# Fitting a minibinder to a tail assembly chaperone

How do you cover a greasy patch without stranding the polar groups around it? The target here, a tail assembly chaperone protein, offers a mostly helical site where leucines and methionines lie among threonines, lysines and an arginine. Burying hydrocarbon is generally favorable, but a polar group that loses its water needs a new partner.

Target sequence: MRTGKITVNGLDYITCLSTRVLVALEERGGDADKELARIMKSAKLSDLFWLLAQMIDAGNRYAKLEGLENPGTLSLDELMDTMGPDDYEGMTTAMTETVRAGTTPTVEAKPGKGSRKNAETSREDG

Starting binder, 68 residues: DFPKQLAKELKEKIPILYNELVSLIKQYEDAKNSEDADEDEVERLKSQTEGKEIQLQIAIIFHKHFAQ

This is the structural model for those sequences.
Amino acid sequence: MRTGKITVNGLDYITCLSTRVLVALEERGGDADKELARIMKSAKLSDLFWLLAQMIDAGNRYAKLEGLENPGTLSLDELMDTMGPDDYEGMTTAMTETVRAGTTPTVEAKPGKGSRKNAETSREDG
Amino acid sequence: DFPKQLAKELKEKIPILYNELVSLIKQYEDAKNSEDADEDEVERLKSQTEGKEIQLQIAIIFHKHFAQ
């Protein structure tokens, strides 16, 4: 599973957009993809911190399954109490990378159906 | 393609956020320059203006990242 990372207070937390996060989004807004887009487009800190907390919790669960070191989780309240304006650029970068990792197919060249140079060119963009 | 669609939506949202920020700046300046300025109201409007400015900055950064 493709993961991201966010550094908070000098600690590196694993993030991911797993099925657990998609279910949480679905429960919140009825449709996981629409709610994800709404949160990212709104750029409201309360929505972003909620989503980030979900991605950090999912990342910690992934770390336990894979035997990776991870500091644990950060709740919505902990993020709101701990992060300040100097942290927001790093937060938005980390959240973008996590969303790209979770929404961009990682299917290897489609089996025997004409691997394409376009996929390689697209990687250049992201 | 979710990242590209999100970039287009952010490009549309950014002017809206900018106009909201301009409106808040005007409200803040009007309250601050009042002869009987209410300190609590001025501070509240300042906080709201700073929050909107942060929201706009974050939206611009997301747009840059998803547009790439």

All structures and binding effects here come from computation, not experiment. Each design makes one or two swaps in the parent sequence, meaning the best binder so far.

## Design 1: Gln55Arg and Phe66Val

Is Gln55Arg with Phe66Val enhancing, neutral or detrimental?

Result: Strongly detrimental to predicted affinity. In the parent's second helix, Gln55 hydrogen-bonds to the backbone of target Ser42, while Phe66 rests against target Met40, Thr96 and Val99. The variant cannot be placed reliably. Valine may be too short to replace the ring, but either swap could be responsible.

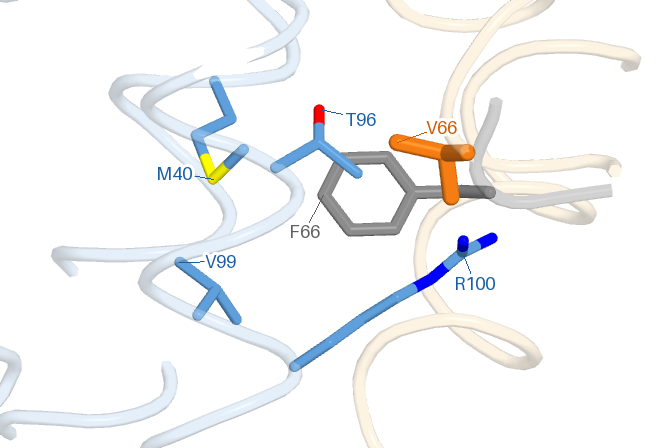
Phe66Val beside target Met40, Thr96, Val99 and Arg100, with the old side chain gray, the new one orange and target residues blue. Throughout, dashed lines are the polar contacts of just the one model drawn; the text follows the consensus of the predictions, so the two can differ.

## Design 2: His65Leu

Does the His65Leu variant retain less affinity than the parent sequence?

Result: No, it is predicted to hold much more. Leucine gives up histidine's hydrogen bond to target Thr93 but still touches Thr93 and Thr96, and adds Thr92. Binder Gln68 also gains a backbone hydrogen bond to target Arg100. Leucine may fit among these threonines more easily than a rigid ring. His65Leu is carried forward.

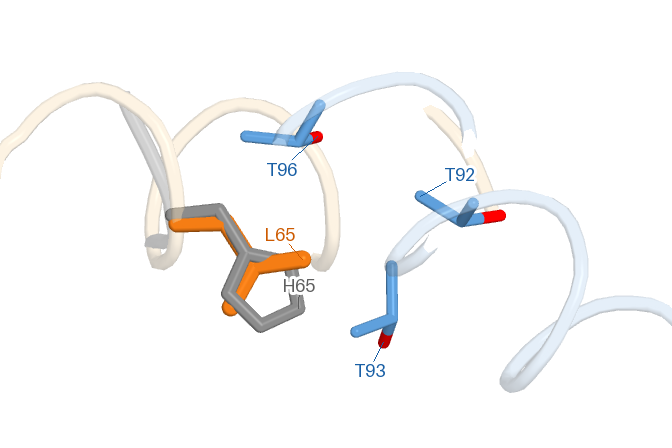
His65Leu with target Thr92, Thr93 and Thr96.

## Design 3: Leu65Tyr

Would the Leu65Tyr variant bind better or worse?

Result: Far worse, by prediction. Tyrosine keeps contact with target Thr96 but loses Thr92 and Thr93. Its bulky ring may be awkward to accommodate against this helix, and Leu65 stays.

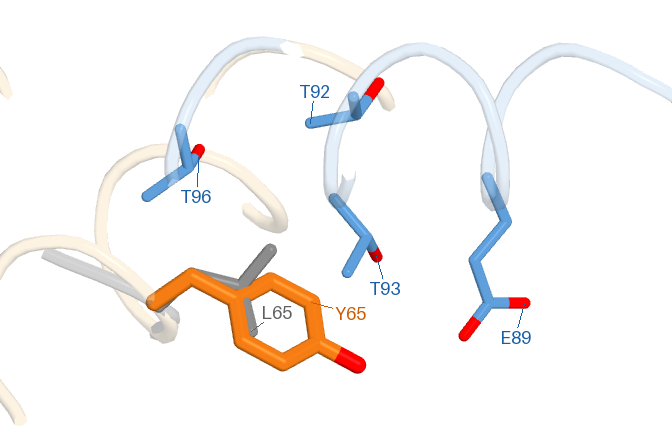
Leu65Tyr with target Glu89, Thr92, Thr93 and Thr96.

## Design 4: Phe62Tyr

Should Phe62Tyr be avoided?

Result: Yes, computed binding drops sharply. Phe62, on the second helix, nestles among target Met40, Leu48, Thr92 and Met95. With tyrosine, no dependable bound arrangement emerges. The added hydroxyl probably lacks room or a hydrogen-bond partner in this largely nonpolar pocket.

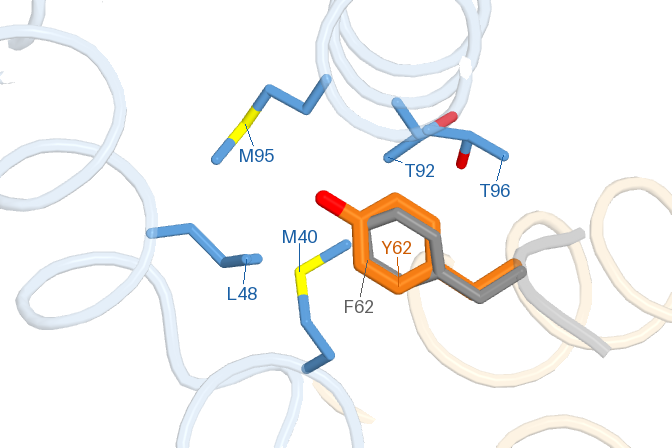
Phe62Tyr among target Met40, Leu48, Thr92, Met95 and Thr96.

## Design 5: Ile54Asp and Ile58Met

Before Ile54Asp and Ile58Met go on an order sheet, does the pair hurt binding?

Result: Yes, modelled binding suffers badly. Asp54 keeps isoleucine's neighbors, target Leu45 and Tyr88. Met58 trades target Ala43 for Met91 and Thr92, and binder Ile61 loses target Glu89. Placing a charge against hydrophobic side chains is a plausible cost, though this design cannot separate the swaps.

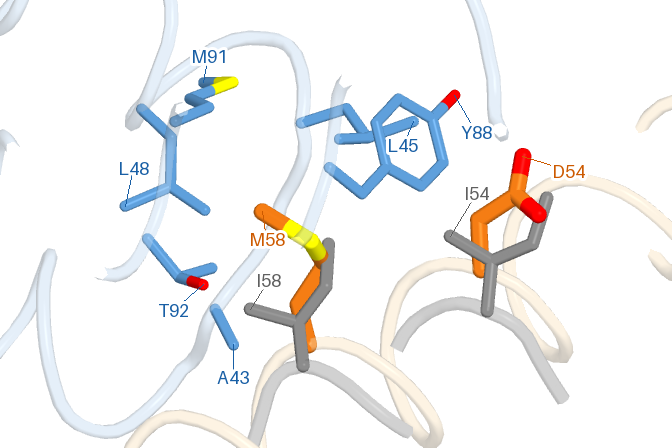
Ile54Asp and Ile58Met with target Ala43, Leu45, Leu48, Tyr88, Met91 and Thr92.

## Design 6: Glu9Phe and Leu10Pro

How should Glu9Phe with Leu10Pro be classified: enhancing, neutral or detrimental?

Result: Highly detrimental in the prediction. In the parent, both first-helix residues touch target Lys41, with Glu9 forming a salt bridge. The variant's placement is uncertain. Phenylalanine cannot make that bridge and proline tends to break helices, so both may contribute.

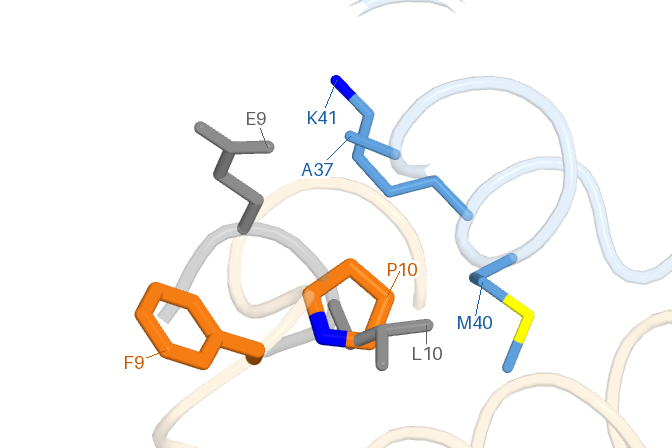
Glu9Phe and Leu10Pro, laid onto the parent's pose, near target Ala37, Met40 and Lys41.

## Design 7: Ile54His

Does Ile54His leave the binder with less affinity?

Result: No, expected affinity is about the same. Histidine stays against target Tyr88 and exchanges Leu45 for Pro85. The position apparently tolerates a polar, mostly uncharged ring, but the parent sequence keeps Ile54.

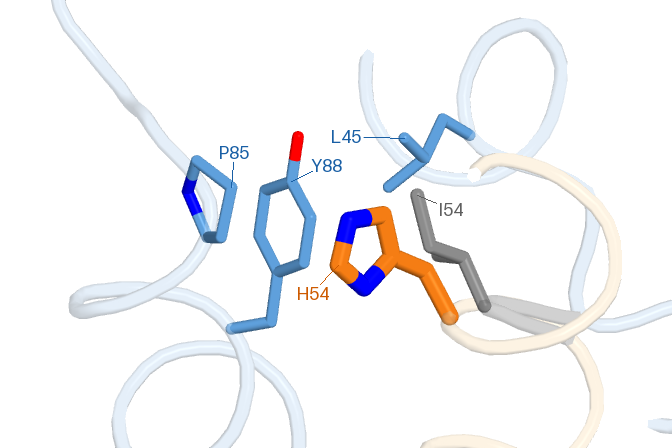
Ile54His with target Leu45, Pro85 and Tyr88.

## Design 8: Glu9Ala and Gln55Arg

Would Glu9Ala with Gln55Arg bind better or worse than the parent sequence?

Result: Much worse, as modelled. Ala9 still touches target Lys41, but the salt bridge is gone. Arg55 preserves the hydrogen bond to target Ser42 and adds contact with Lys44. Removing a negative charge and adding a positive one near these lysines may be unfavorable, though neither swap is tested alone.

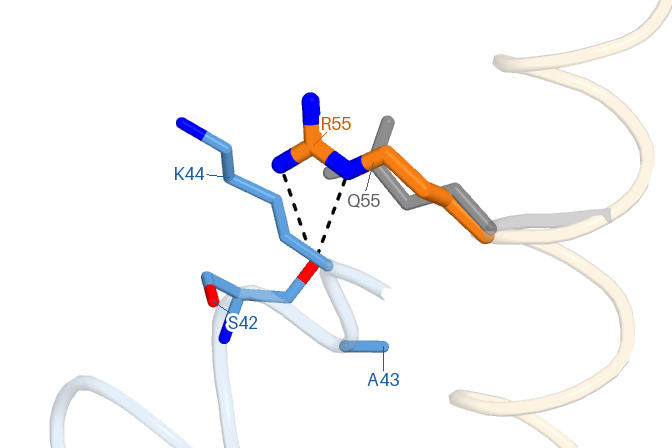
Gln55Arg beside target Ser42, Ala43 and Lys44.

## Design 9: Leu65Asn

Is Leu65Asn a swap to avoid?

Result: Not necessarily; it is predicted to be neutral. Asparagine loses target Thr92 and Thr93 while keeping Thr96, just as tyrosine does, so contacts alone do not explain their different outcomes. Shape may matter more than polarity, since leucine and asparagine both outperform the rings. Leu65 remains.

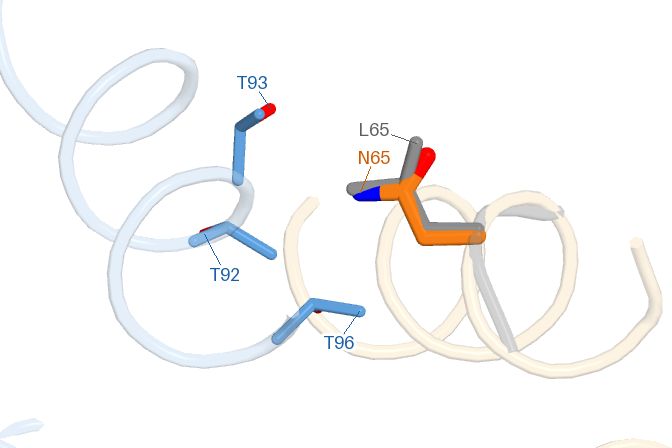
Leu65Asn with target Thr92, Thr93 and Thr96.

## Design 10: Leu17Tyr

Would ordering Leu17Tyr mean giving up some binding?

Result: No, it helps predicted binding. Leu17, on the first helix, has no consistent contact with the target. Tyrosine reaches across and hydrogen-bonds to the backbone of target Lys41 and Ser42. These bonds seem to outweigh binder Ile58 losing contact with target Tyr88. Leu17Tyr joins the parent sequence.

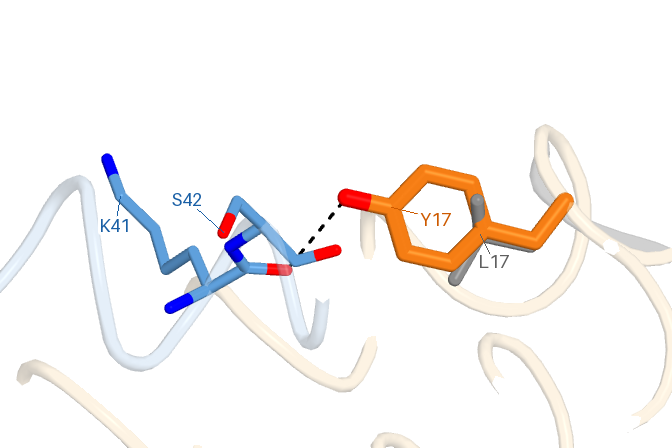
Leu17Tyr beside target Lys41 and Ser42.

## Design 11: Lys4Arg

Is the effect of Lys4Arg enhancing, neutral or detrimental?

Result: Severely detrimental to computed affinity. Neither side chain at this first-helix position steadily touches the target, yet the binder shifts. Its Phe2 trades target Val99 for Asp33, its Pro3 trades target Arg100 for Thr103, and its Gln55 replaces Tyr17 in bonding to target Lys41. The contacts do not reveal why so mild a swap moves the binder.

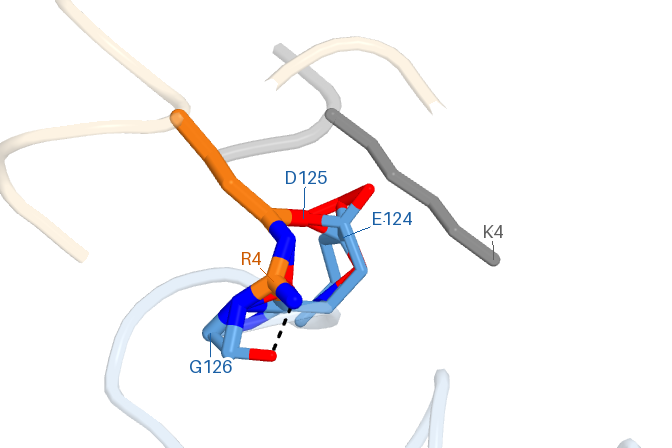
Lys4Arg, with the old binder laid onto the new pose, near target Glu124, Asp125 and Gly126.

## Design 12: Tyr17Phe and Phe66Tyr

Does a variant with Tyr17Phe and Phe66Tyr retain less affinity?

Result: Yes, far less is predicted. Lacking the hydroxyl, Phe17 loses both hydrogen bonds and only grazes target Lys41. Tyr66 leaves target Met40, Thr96 and Val99 to lie against Arg100, and the binder shifts. Either loss could account for the drop.

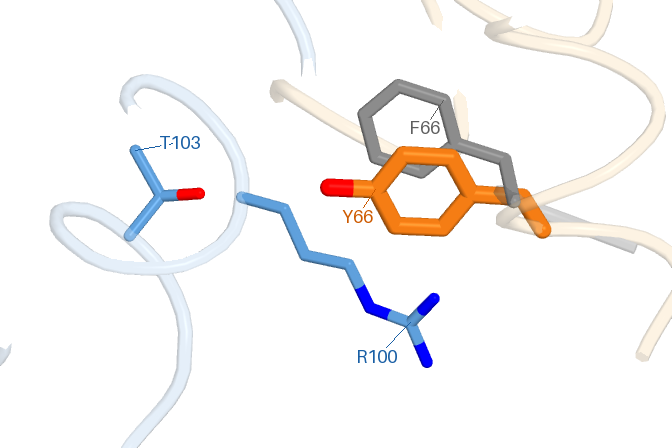
Phe66Tyr, with the old binder laid onto the new pose, near target Arg100 and Thr103.

## Design 13: Lys8Pro

Would the Lys8Pro variant bind the target better or worse than the parent sequence?

Result: Much worse, as modelled. Position 8 makes no lasting target contact before or after, but binder Pro3 loses target Arg100 and binder Phe62 loses target Met95. Proline lacks the backbone hydrogen that helices rely on, so it probably distorts the first helix.

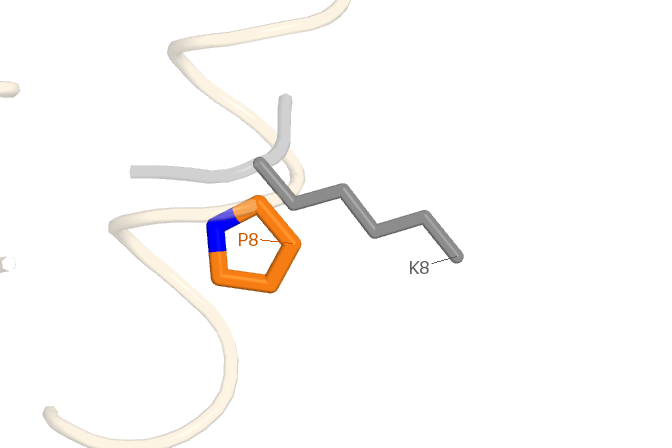
Lys8Pro, with no target residue close enough to draw.

## Design 14: Phe62Tyr and Phe66Met

Should the combination of Phe62Tyr and Phe66Met be avoided?

Result: Yes, predicted binding falls steeply. Both parent phenylalanines lean on target Met40, and without them no trustworthy complex emerges. Phe62Tyr is already very damaging alone, so this says little about methionine at position 66.

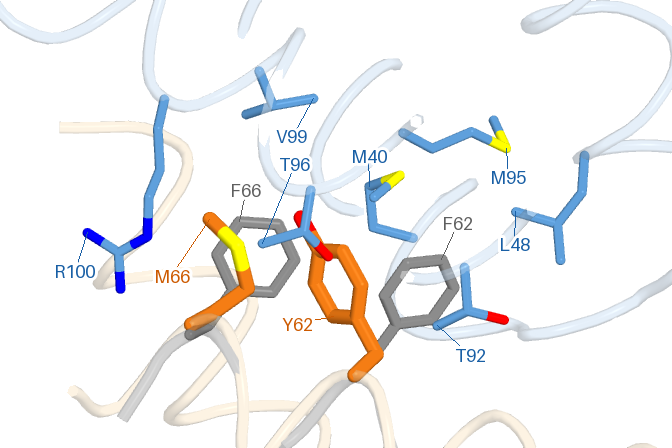
Phe62Tyr and Phe66Met, laid onto the parent's pose, with target Met40, Leu48, Thr92, Met95, Thr96, Val99 and Arg100.

## Design 15: Lys13Gln and Ile61Asn

Before Lys13Gln and Ile61Asn are ordered together, do they hurt binding?

Result: No, they are expected to help. Gln13 settles against target Lys41, where the parent's Lys13 has no stable contact. Position 61 moves from target Glu89 to Thr92, while binder Leu6 and Glu9 lose their packing against target Lys41. Relief of lysine-lysine repulsion may contribute, but the credit belongs to the pair. Both are carried forward.

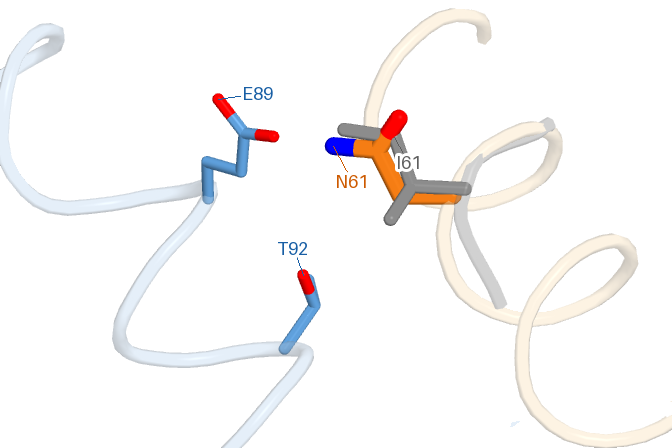
Ile61Asn with target Glu89 and Thr92.

## Design 16: Ile58Met

Does Ile58Met alone count as enhancing, neutral or detrimental?

Result: Neutral for modelled affinity. Methionine keeps target Leu48 and exchanges Ala43 and Leu45 for Tyr88, Met91 and Thr92, apparently an even trade. This points to Ile54Asp as the likelier problem in design 5, although the parent has since changed. Ile58 stays.

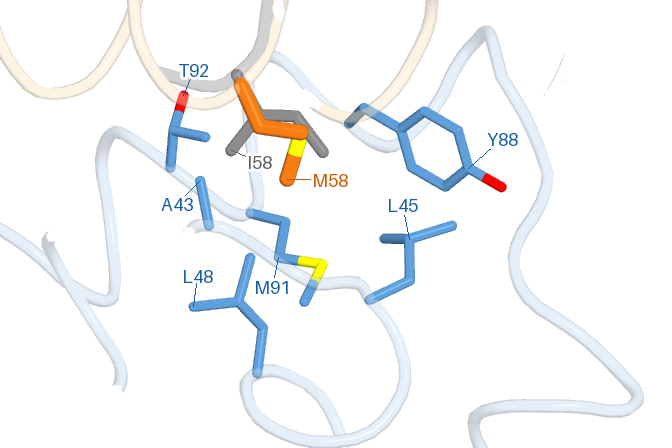
Ile58Met among target Ala43, Leu45, Leu48, Tyr88, Met91 and Thr92.

## Design 17: Asn61Ser

Does the Asn61Ser variant hold less affinity than the parent sequence?

Result: No, predicted affinity is about the same. Serine keeps the contact with target Thr92 and adds a hydrogen bond to it, which may only repay the cost of displacing water. Asn61 stays.

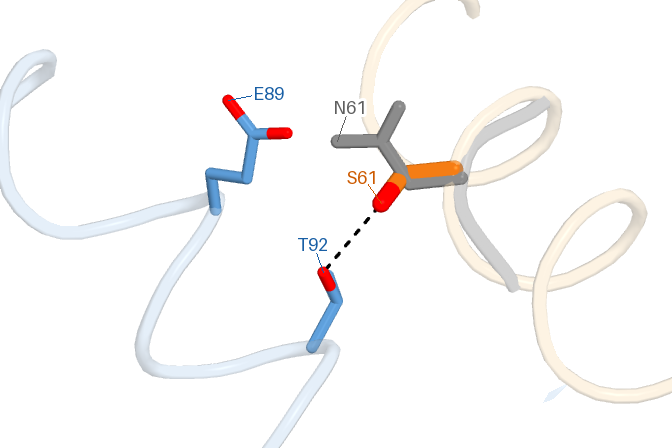
Asn61Ser with target Glu89 and Thr92.

## What this target wants

The best binder is design 15, which carries Lys13Gln, Leu17Tyr, Ile61Asn and His65Leu. It is predicted to bind far better than the start, with a confidently modelled interface.

Final sequence: DFPKQLAKELKEQIPIYYNELVSLIKQYEDAKNSEDADEDEVERLKSQTEGKEIQLQIAINFHKLFAQ

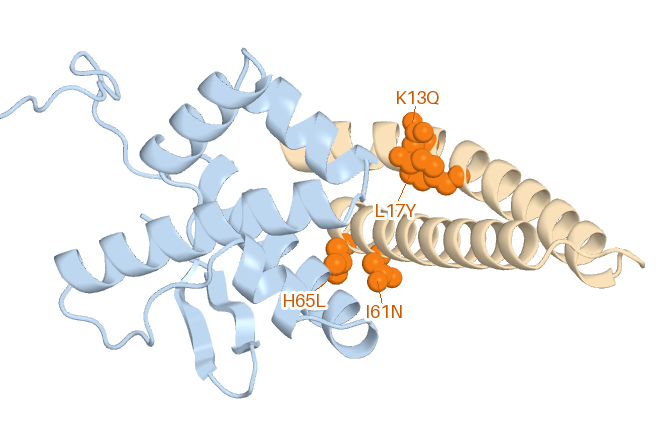
The final complex, with the target pale blue, the binder pale orange and side chains that differ from the start as orange spheres.

The predictions favor a hydrophobic center on the binder's second helix, with Phe62 and Phe66 around target Met40 and isoleucine or methionine at 58 against target Leu48. Along the target's threonines, they favor compact side chains: leucine or asparagine at binder position 65, and asparagine or serine at 61. Position 54 accepts isoleucine or histidine.

Around target Lys41 and Ser42, the favored partners are polar. Binder Tyr17 and Gln55 hydrogen-bond to the target's backbone, Glu9 supplies a salt bridge, and uncharged Gln13, introduced only alongside Asn61, lies against the lysine.

The predictions argue against tyrosine at binder position 62, histidine or tyrosine at 65, arginine at 4 and new prolines within the first helix. Aspartate at 54, arginine at 55 and replacing Glu9 or Phe66 also look risky, though that evidence comes only from paired swaps.